Fitting a minibinder to a clostridial GNAT acetyltransferase

How does a small protein grip a surface that water already suits well? This site, on a GNAT family acetyltransferase from Clostridia, mixes acidic, basic and hydroxyl-bearing side chains with a few aromatic rings. A binder has to repay each polar group it covers with a new partner, while fitting nonpolar surface against the rings.

Target sequence: MIKKEEISFNFIQKEAQTGSYQGMRYYLEKKGDQLSATVYPDKFCFVKTPEDQKITREFPNTPDSMPDLIRWLNEQHESGRY

Starting design, an 81-residue minibinder: HESPEDKAIRLYREHKARLEELMGKIRGVEEDAADYAFEKTLEVIRRHPQLSLRAILEIARKEVAGNPKLRHVVEKLLAHV

Co-folded model of the target and the binder:
Amino acid sequence: MIKKEEISFNFIQKEAQTGSYQGMRYYLEKKGDQLSATVYPDKFCFVKTPEDQKITREFPNTPDSMPDLIRWLNEQHESGRY
Amino acid sequence: HESPEDKAIRLYREHKARLEELMGKIRGVEEDAADYAFEKTLEVIRRHPQLSLRAILEIARKEVAGNPKLRHVVEKLLAHV
């Protein structure tokens, strides 16, 4: 599982955070009042990954969203649809 | 003064800028592999901003060892650091 210690709300306020977990890559970024989380296959970088292979969800840009964001990432990993 | 989190971001940005410079110097690499190696190296920088760029690239080399094209890019970066 992706753990809360691996993802930083404060870092994401300043820089996009990428990572991998067992064949799944994730790209996390601030978009104004939203946090955007994208999952994609561990094959290419975010920019080079075709859009039809990306799955994105947005959350309110607040620390309180972090548990839901992390839960969603783990749900995507369990689903295998990346 | 500067918090530990602010220091980590400052160090991250310093390493990122230096990595971008090195990326501009290396030759003989596939563009997709260069971009992917760059992204993977940024993840190592985020985890270890206090390390030298050489040490960070050594970690990145281990993490991408199973992908020959990525390994090639990281090895070229190490040769220029």

All structures and binding effects here are computed rather than measured, each verdict reflecting how a predicted interface was judged. Every round mutates the template, meaning the best design so far, and is compared with it.

Round 1. What happens when the binder's second helix takes Glu39 to Phe and Arg46 to Glu?

Result: Predicted binding is much weaker. In the template, Glu39 forms a salt bridge with target Arg25 and hydrogen bonds with target Tyr40 and the Phe46 backbone, none of which a phenyl ring can supply. Binder Arg46 bonds to the backbone of target Glu6. The variant cannot be placed reliably, so its contacts are unknown, and the template stays.

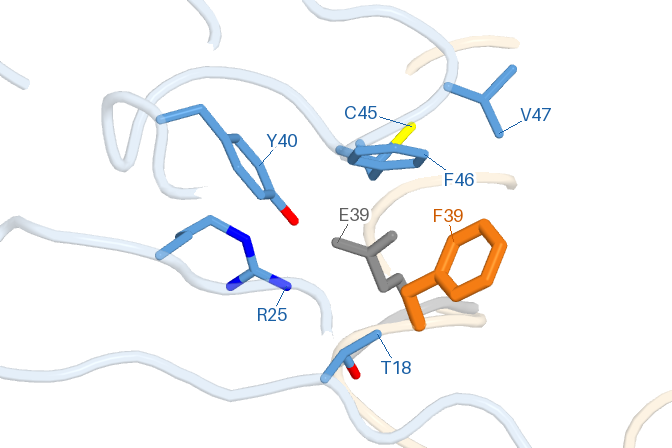
Binder Glu39 to Phe beside target Arg25, Tyr40 and Phe46, with the old side chain gray, the new one orange and target residues blue. Dashes in these pictures mark polar contacts in a single prediction; the text goes by what most predictions agree on, which may be fewer bonds.

Round 2. How does the binder fare with Tyr12 to Val in the first helix and Tyr36 to Phe in the second?

Result: Predicted binding is about the same, and neither mutation is kept. Val12 still touches target Phe11 but leaves Glu15, which also loses its salt bridge to binder Lys16. Phe36 covers the same target loop as tyrosine, without the hydrogen bond to Asp42. Neither tyrosine hydroxyl appears essential.

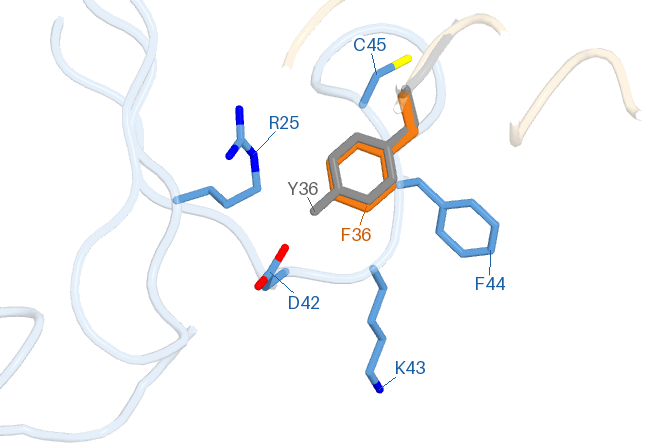
Binder Tyr36 to Phe with target Arg25 and Asp42 through Cys45.

Round 3. What about Tyr12 to Leu, paired with Asp35 to Ser in the second helix?

Result: This variant is predicted to bind much worse and is dropped. Leu12 keeps target Phe11 and loses Glu15, as valine did. Ser35 gives up the salt bridge to target Lys48 and only grazes Cys45. That casts suspicion on the serine, though neither mutation is tested alone.

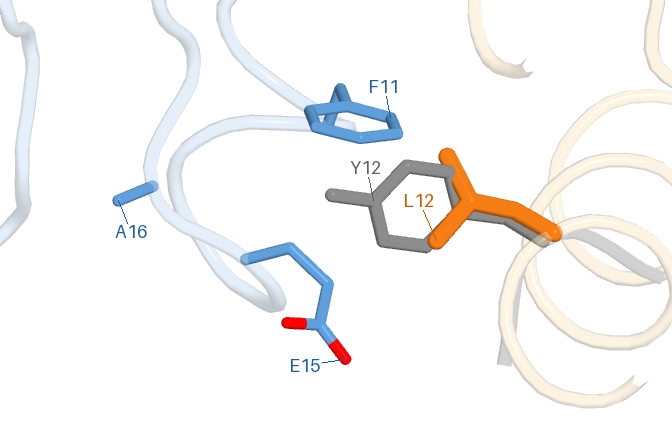
Binder Tyr12 to Leu near target Phe11, Glu15 and Ala16.

Round 4. What follows from reversing a charge on each binder helix, Arg13 to Asp and Lys40 to Glu?

Result: The predicted effect is strongly negative, so the template stands. Arg13 normally pairs with target Glu15, and binder Lys40 with target Asp42. The mutations would set acid against acid at both places. Repulsion is a plausible cause, but no dependable bound structure emerges to confirm it.

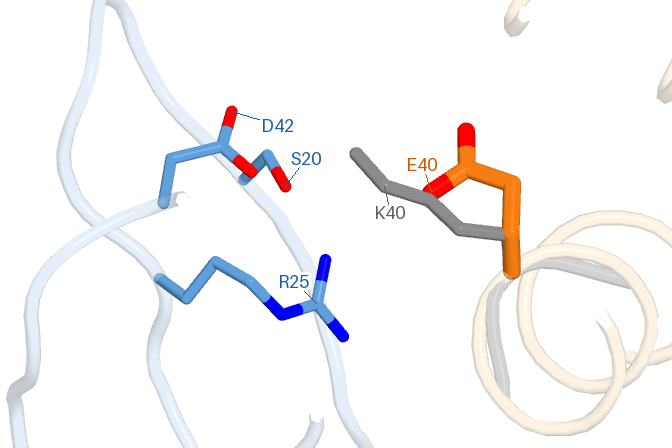
Binder Lys40 to Glu, laid onto the template's pose, with target Ser20, Arg25 and Asp42.

Round 5. How do Asp35 to Ser and Glu39 to Asp, a helical turn apart, affect the binder?

Result: Predicted binding is far weaker, and both are discarded. Ser35 rests against target Cys45 and Lys48 without a salt bridge. Asp39 keeps its charge but is one methylene shorter, and the bonds to target Arg25, Tyr40 and the Phe46 backbone disappear. Reach seems to matter at position 39, although Ser35 may share the blame.

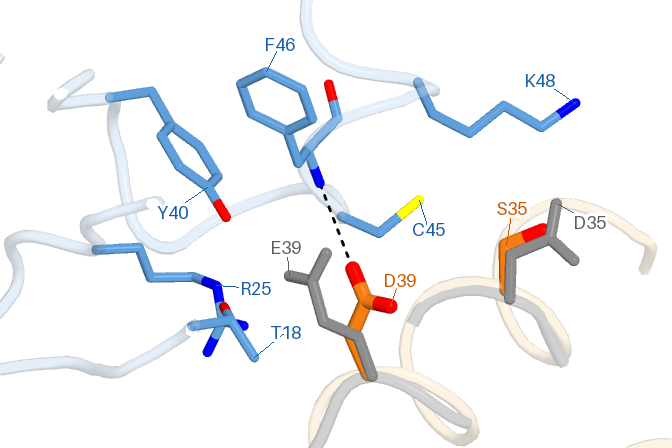
Binder Glu39 to Asp and Asp35 to Ser with target Arg25, Tyr40, Cys45, Phe46 and Lys48.

Round 6. What if the binder carries Glu39 to Gln along with Arg46 to Glu?

Result: It is predicted to bind much worse, leaving the template unchanged. Gln39 preserves the hydrogen bonds to target Tyr40 and the Phe46 backbone and adds one to Thr18, but a neutral amide cannot form the Arg25 salt bridge. Binder Glu46 still lies against target Phe11 and Gln17 but loses the Glu6 backbone bond. Either change in charge could be responsible.

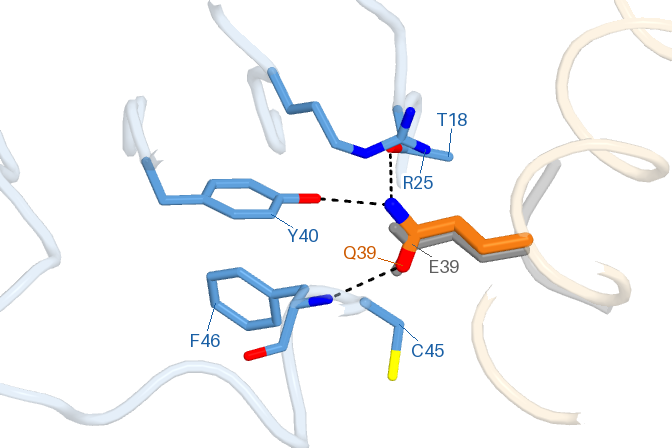
Binder Glu39 to Gln among target Thr18, Arg25, Tyr40, Cys45 and Phe46.

Round 7. What comes of changing two binder neighbors, Asp35 to Gln and Tyr36 to Val?

Result: Predicted binding is much stronger, and this variant becomes the template. Gln35 trades the salt bridge with target Lys48 for packing against Cys45 and Lys48. Val36 touches only target Phe44, where tyrosine spread over Arg25 and the loop from Asp42 to Cys45. Binder Glu31 also loses its salt bridge to target Lys48. The loop may suit a compact aliphatic group better than a ring, but the gain belongs to the pair, and it shows that more contacts need not mean a better design.

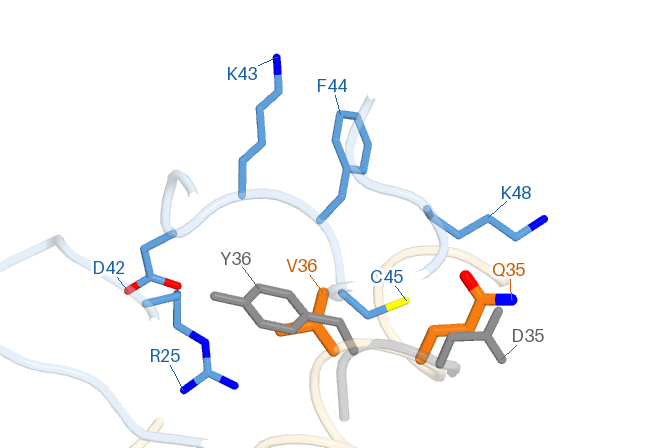
Binder Tyr36 to Val and Asp35 to Gln with target Arg25, Asp42 through Cys45, and Lys48.

Round 8. On this template, what do Gln35 to Met and Glu43 to Gln do in the second helix?

Result: The predicted effect is neutral, and neither is adopted. Met35 contacts target Cys45 and Lys48 just as glutamine does. Binder Gln43 loses the salt bridge to target Arg25 but keeps the hydrogen bond to Thr18 and adds one to Ser20. A charge at position 43 therefore looks optional.

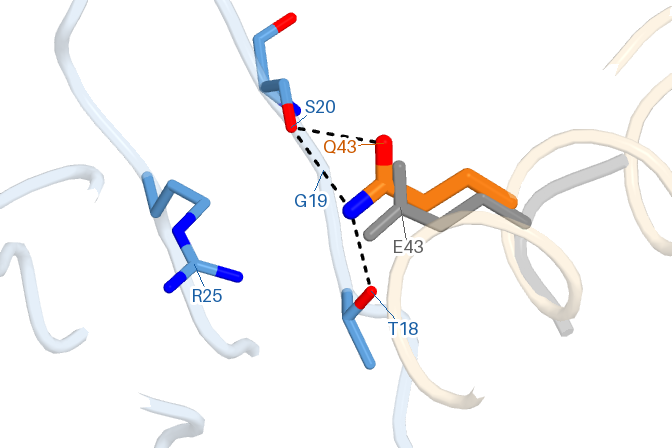
Binder Glu43 to Gln beside target Thr18, Gly19, Ser20 and Arg25.

Round 9. How does the binder respond to Val36 to Ile with Glu39 to Ser?

Result: Much weaker binding is predicted, and the template is retained. Ile36 meets target Phe44 as valine does. Ser39 manages a hydrogen bond to target Arg25 but lacks the salt bridge and the links to Thr18, Tyr40, Cys45 and Phe46. The serine is the likelier cause.

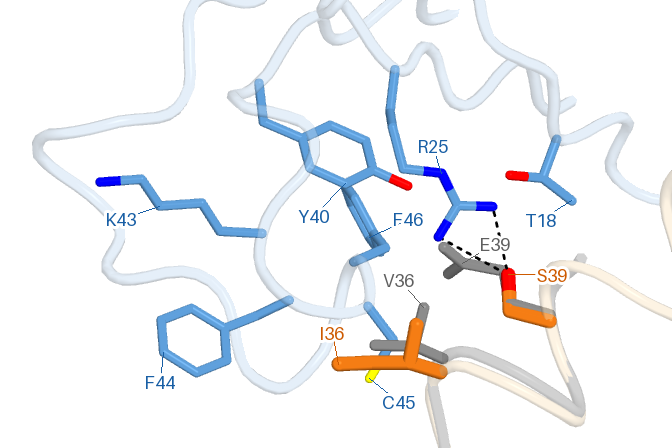
Binder Glu39 to Ser and Val36 to Ile with target Arg25, Tyr40, Phe44 and Phe46.

Round 10. What is the effect of two larger binder side chains, Lys40 to Arg and Glu43 to Trp?

Result: The variant is predicted to bind worse and is set aside. Arg40 keeps the salt bridge to target Asp42 but sits near the similarly charged Arg25. Trp43 touches target Gly19 and gives up the bonds to Thr18 and Arg25. Removing an acid near that arginine while crowding it with positive charge may explain the decline.

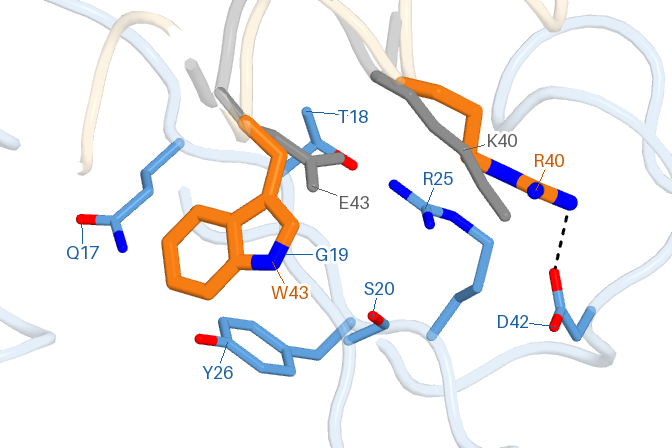
Binder Glu43 to Trp and Lys40 to Arg with target Thr18, Gly19, Arg25 and Asp42.

Round 11. Where does Arg13 to Gln, combined with Glu39 to Asp, leave the binder?

Result: The predicted effect is large and negative, and neither is carried forward. Gln13 hydrogen bonds to target Glu15, replacing a salt bridge there and losing a bond to the Lys14 backbone. Asp39 again only brushes target Thr18, Arg25, Cys45 and Phe46. Both helices lose polar links, so the cost may be shared.

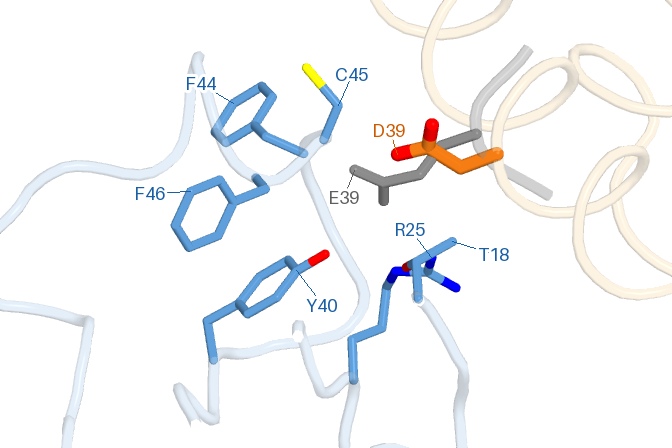
Binder Glu39 to Asp near target Thr18, Arg25, Tyr40 and Phe46.

Round 12. And if Glu39 to Asp comes with Tyr12 to Ala?

Result: Predicted binding is far weaker than for the template, which stays. The model gives no trustworthy placement, so new contacts cannot be read. Alanine removes the ring that lay against target Phe11 and Glu15, possibly compounding the short reach of Asp39.

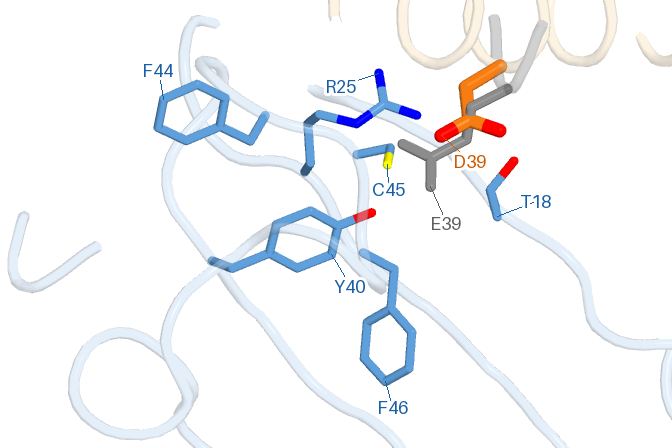
Binder Glu39 to Asp with target Arg25, Tyr40 and Phe44 through Phe46.

Round 13. What do Glu5 to Gln and Ile9 to Arg do on the binder's first helix?

Result: The pair is predicted to bind much worse and is rejected. Gln5 loses the hydrogen bond to target Asn10. Ile9 sat against target Phe11 and Lys14, whereas Arg9 leaves the ring and brings positive charge close to the lysine. Binder Arg13 also loses its bonds to target Lys14 and Glu15. A cation at position 9 probably unsettles this patch.

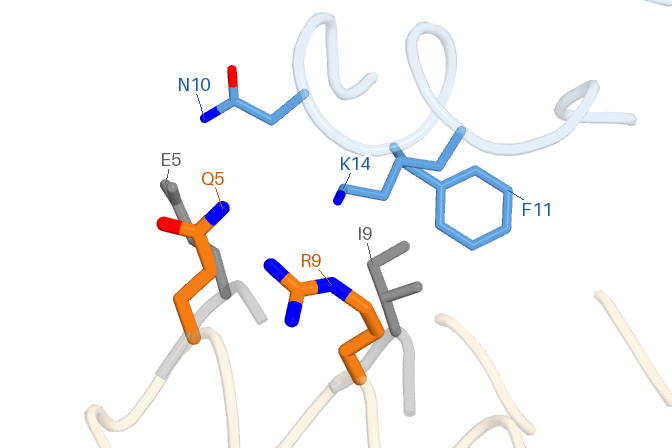
Binder Ile9 to Arg and Glu5 to Gln beside target Asn10, Phe11 and Lys14.

Round 14. How do Glu5 to Phe and Arg46 to Lys, on separate binder helices, compare with the template?

Result: Predicted binding is essentially unchanged, so the template remains. Phe5 exchanges the hydrogen bond to target Asn10 for broader packing across Asn10, Phe11 and Lys14. Lys46 stays against target Phe11 and Gln17 without the Glu6 backbone bond. Either those hydrogen bonds matter little or the added packing offsets them.

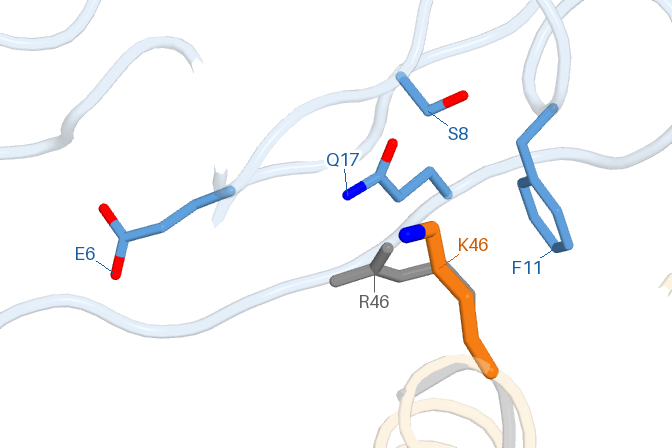
Binder Arg46 to Lys with target Glu6, Ser8, Phe11 and Gln17.

Round 15. What happens with binder Glu5 to Asn and Val36 to Trp?

Result: The predicted effect is strongly negative, and both are dropped. Asn5 hardly reaches target Asn10. Trp36 spreads across the target loop from Asp42 to Cys45, while binder Asp32 loses contact with target Phe44 and binder Gln35 with target Cys45. The bulky ring may displace its neighbors, though the loss at position 5 could contribute.

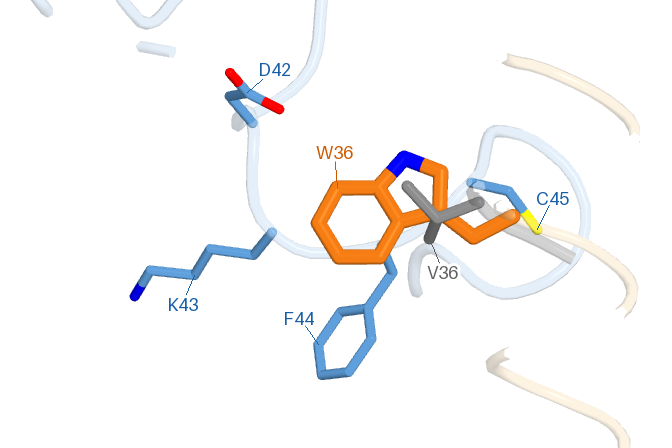
Binder Val36 to Trp beside target Asp42, Lys43, Phe44 and Cys45.

Round 16. What does the second helix make of Glu39 to Asp with Arg46 to Pro?

Result: This binder is predicted to bind far worse and is not kept. Asp39 once more falls short of its partners. Pro46 retains target Phe11 but loses Gln17 and the Glu6 backbone bond. Proline lacks a backbone amide hydrogen, so it may also disturb the helix.

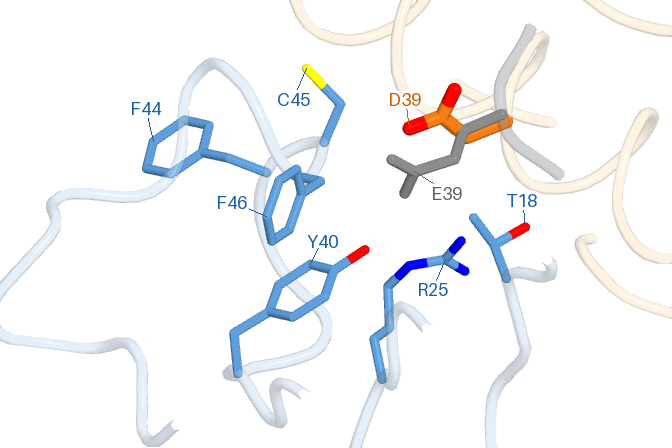
Binder Glu39 to Asp among target Thr18, Arg25, Tyr40, Cys45 and Phe46.

Round 17. How does the binder fare with a new ring on each helix, Ile9 to Tyr and Glu43 to His?

Result: Predicted binding is weaker, and the template holds. Tyr9 keeps target Phe11 and Lys14 and gains a hydrogen bond to Glu15, but binder Arg13 loses its bond to the target backbone. His43 bonds to the backbone of target Ser20 while leaving Thr18 and Arg25. Trp43 left the same partners, which suggests that rings suit this position poorly.

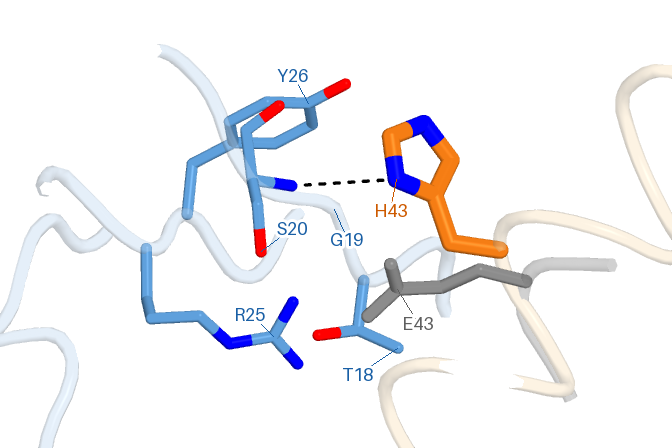
Binder Glu43 to His with target Thr18, Gly19, Ser20 and Arg25.

Round 18. What about Val36 to Leu together with Glu43 to Asp?

Result: Predicted binding is stronger, and both mutations enter the template. Leu36 keeps target Phe44 and extends to Lys43. Binder Asp43 lets go of target Gly19 but preserves the Thr18 hydrogen bond and Arg25 salt bridge. Binder Glu39 now also lies against target Arg25, and binder Asp6 pairs with target Lys14, although that pairing appears in poorer variants too. Extra aliphatic packing with polar bonds intact may explain the gain, but neither mutation can be credited alone.

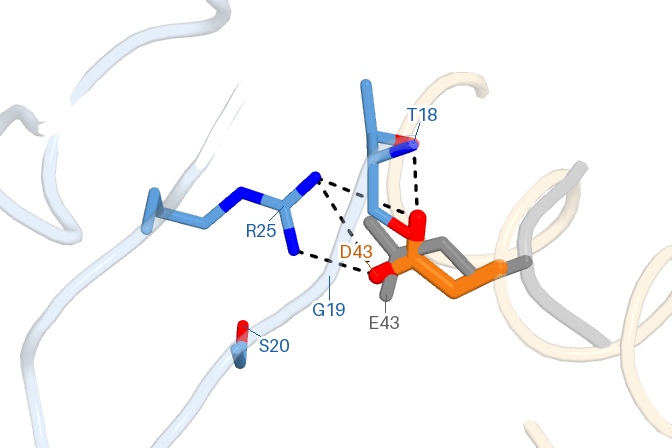
Binder Glu43 to Asp beside target Thr18, Gly19, Ser20 and Arg25.

The best design overall comes from round 18 and is predicted to bind much better than the start. It carries Asp35 to Gln, Tyr36 to Leu and Glu43 to Asp.

Final sequence: HESPEDKAIRLYREHKARLEELMGKIRGVEEDAAQLAFEKTLDVIRRHPQLSLRAILEIARKEVAGNPKLRHVVEKLLAHV

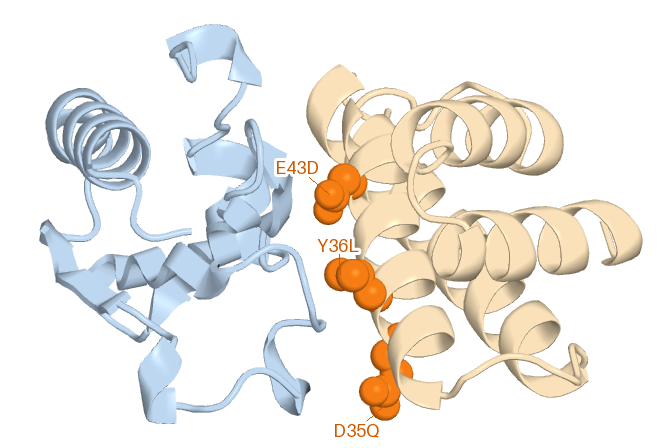
The final complex, with the target pale blue, the binder pale orange and side chains that differ from the start as orange spheres.

What does this target want from a binder? The predictions most consistently favor glutamate at binder position 39, with the charge to pair with target Arg25 and the length to reach Tyr40 and the Phe46 backbone. Every variant that replaces it fares much worse, though each carries a second mutation. Nearby, they favor a long neutral side chain such as Gln or Met at 35, an aliphatic Leu or Val at 36 against target Phe44, and Asp, Glu or Gln at 43 to hydrogen bond with target Thr18.

The favored designs also keep binder Ile9 against target Phe11, and binder Arg13 and Lys40 opposite target Glu15 and Asp42. Binder positions 5, 12 and 46 accept some substitutions, namely Phe, Val and Lys respectively. The predictions argue against shortening or neutralizing Glu39 and, more tentatively, against serine at 35, bulky rings at 36 or 43, arginine at 9, acids at 13, 40 or 46, and proline within the second helix.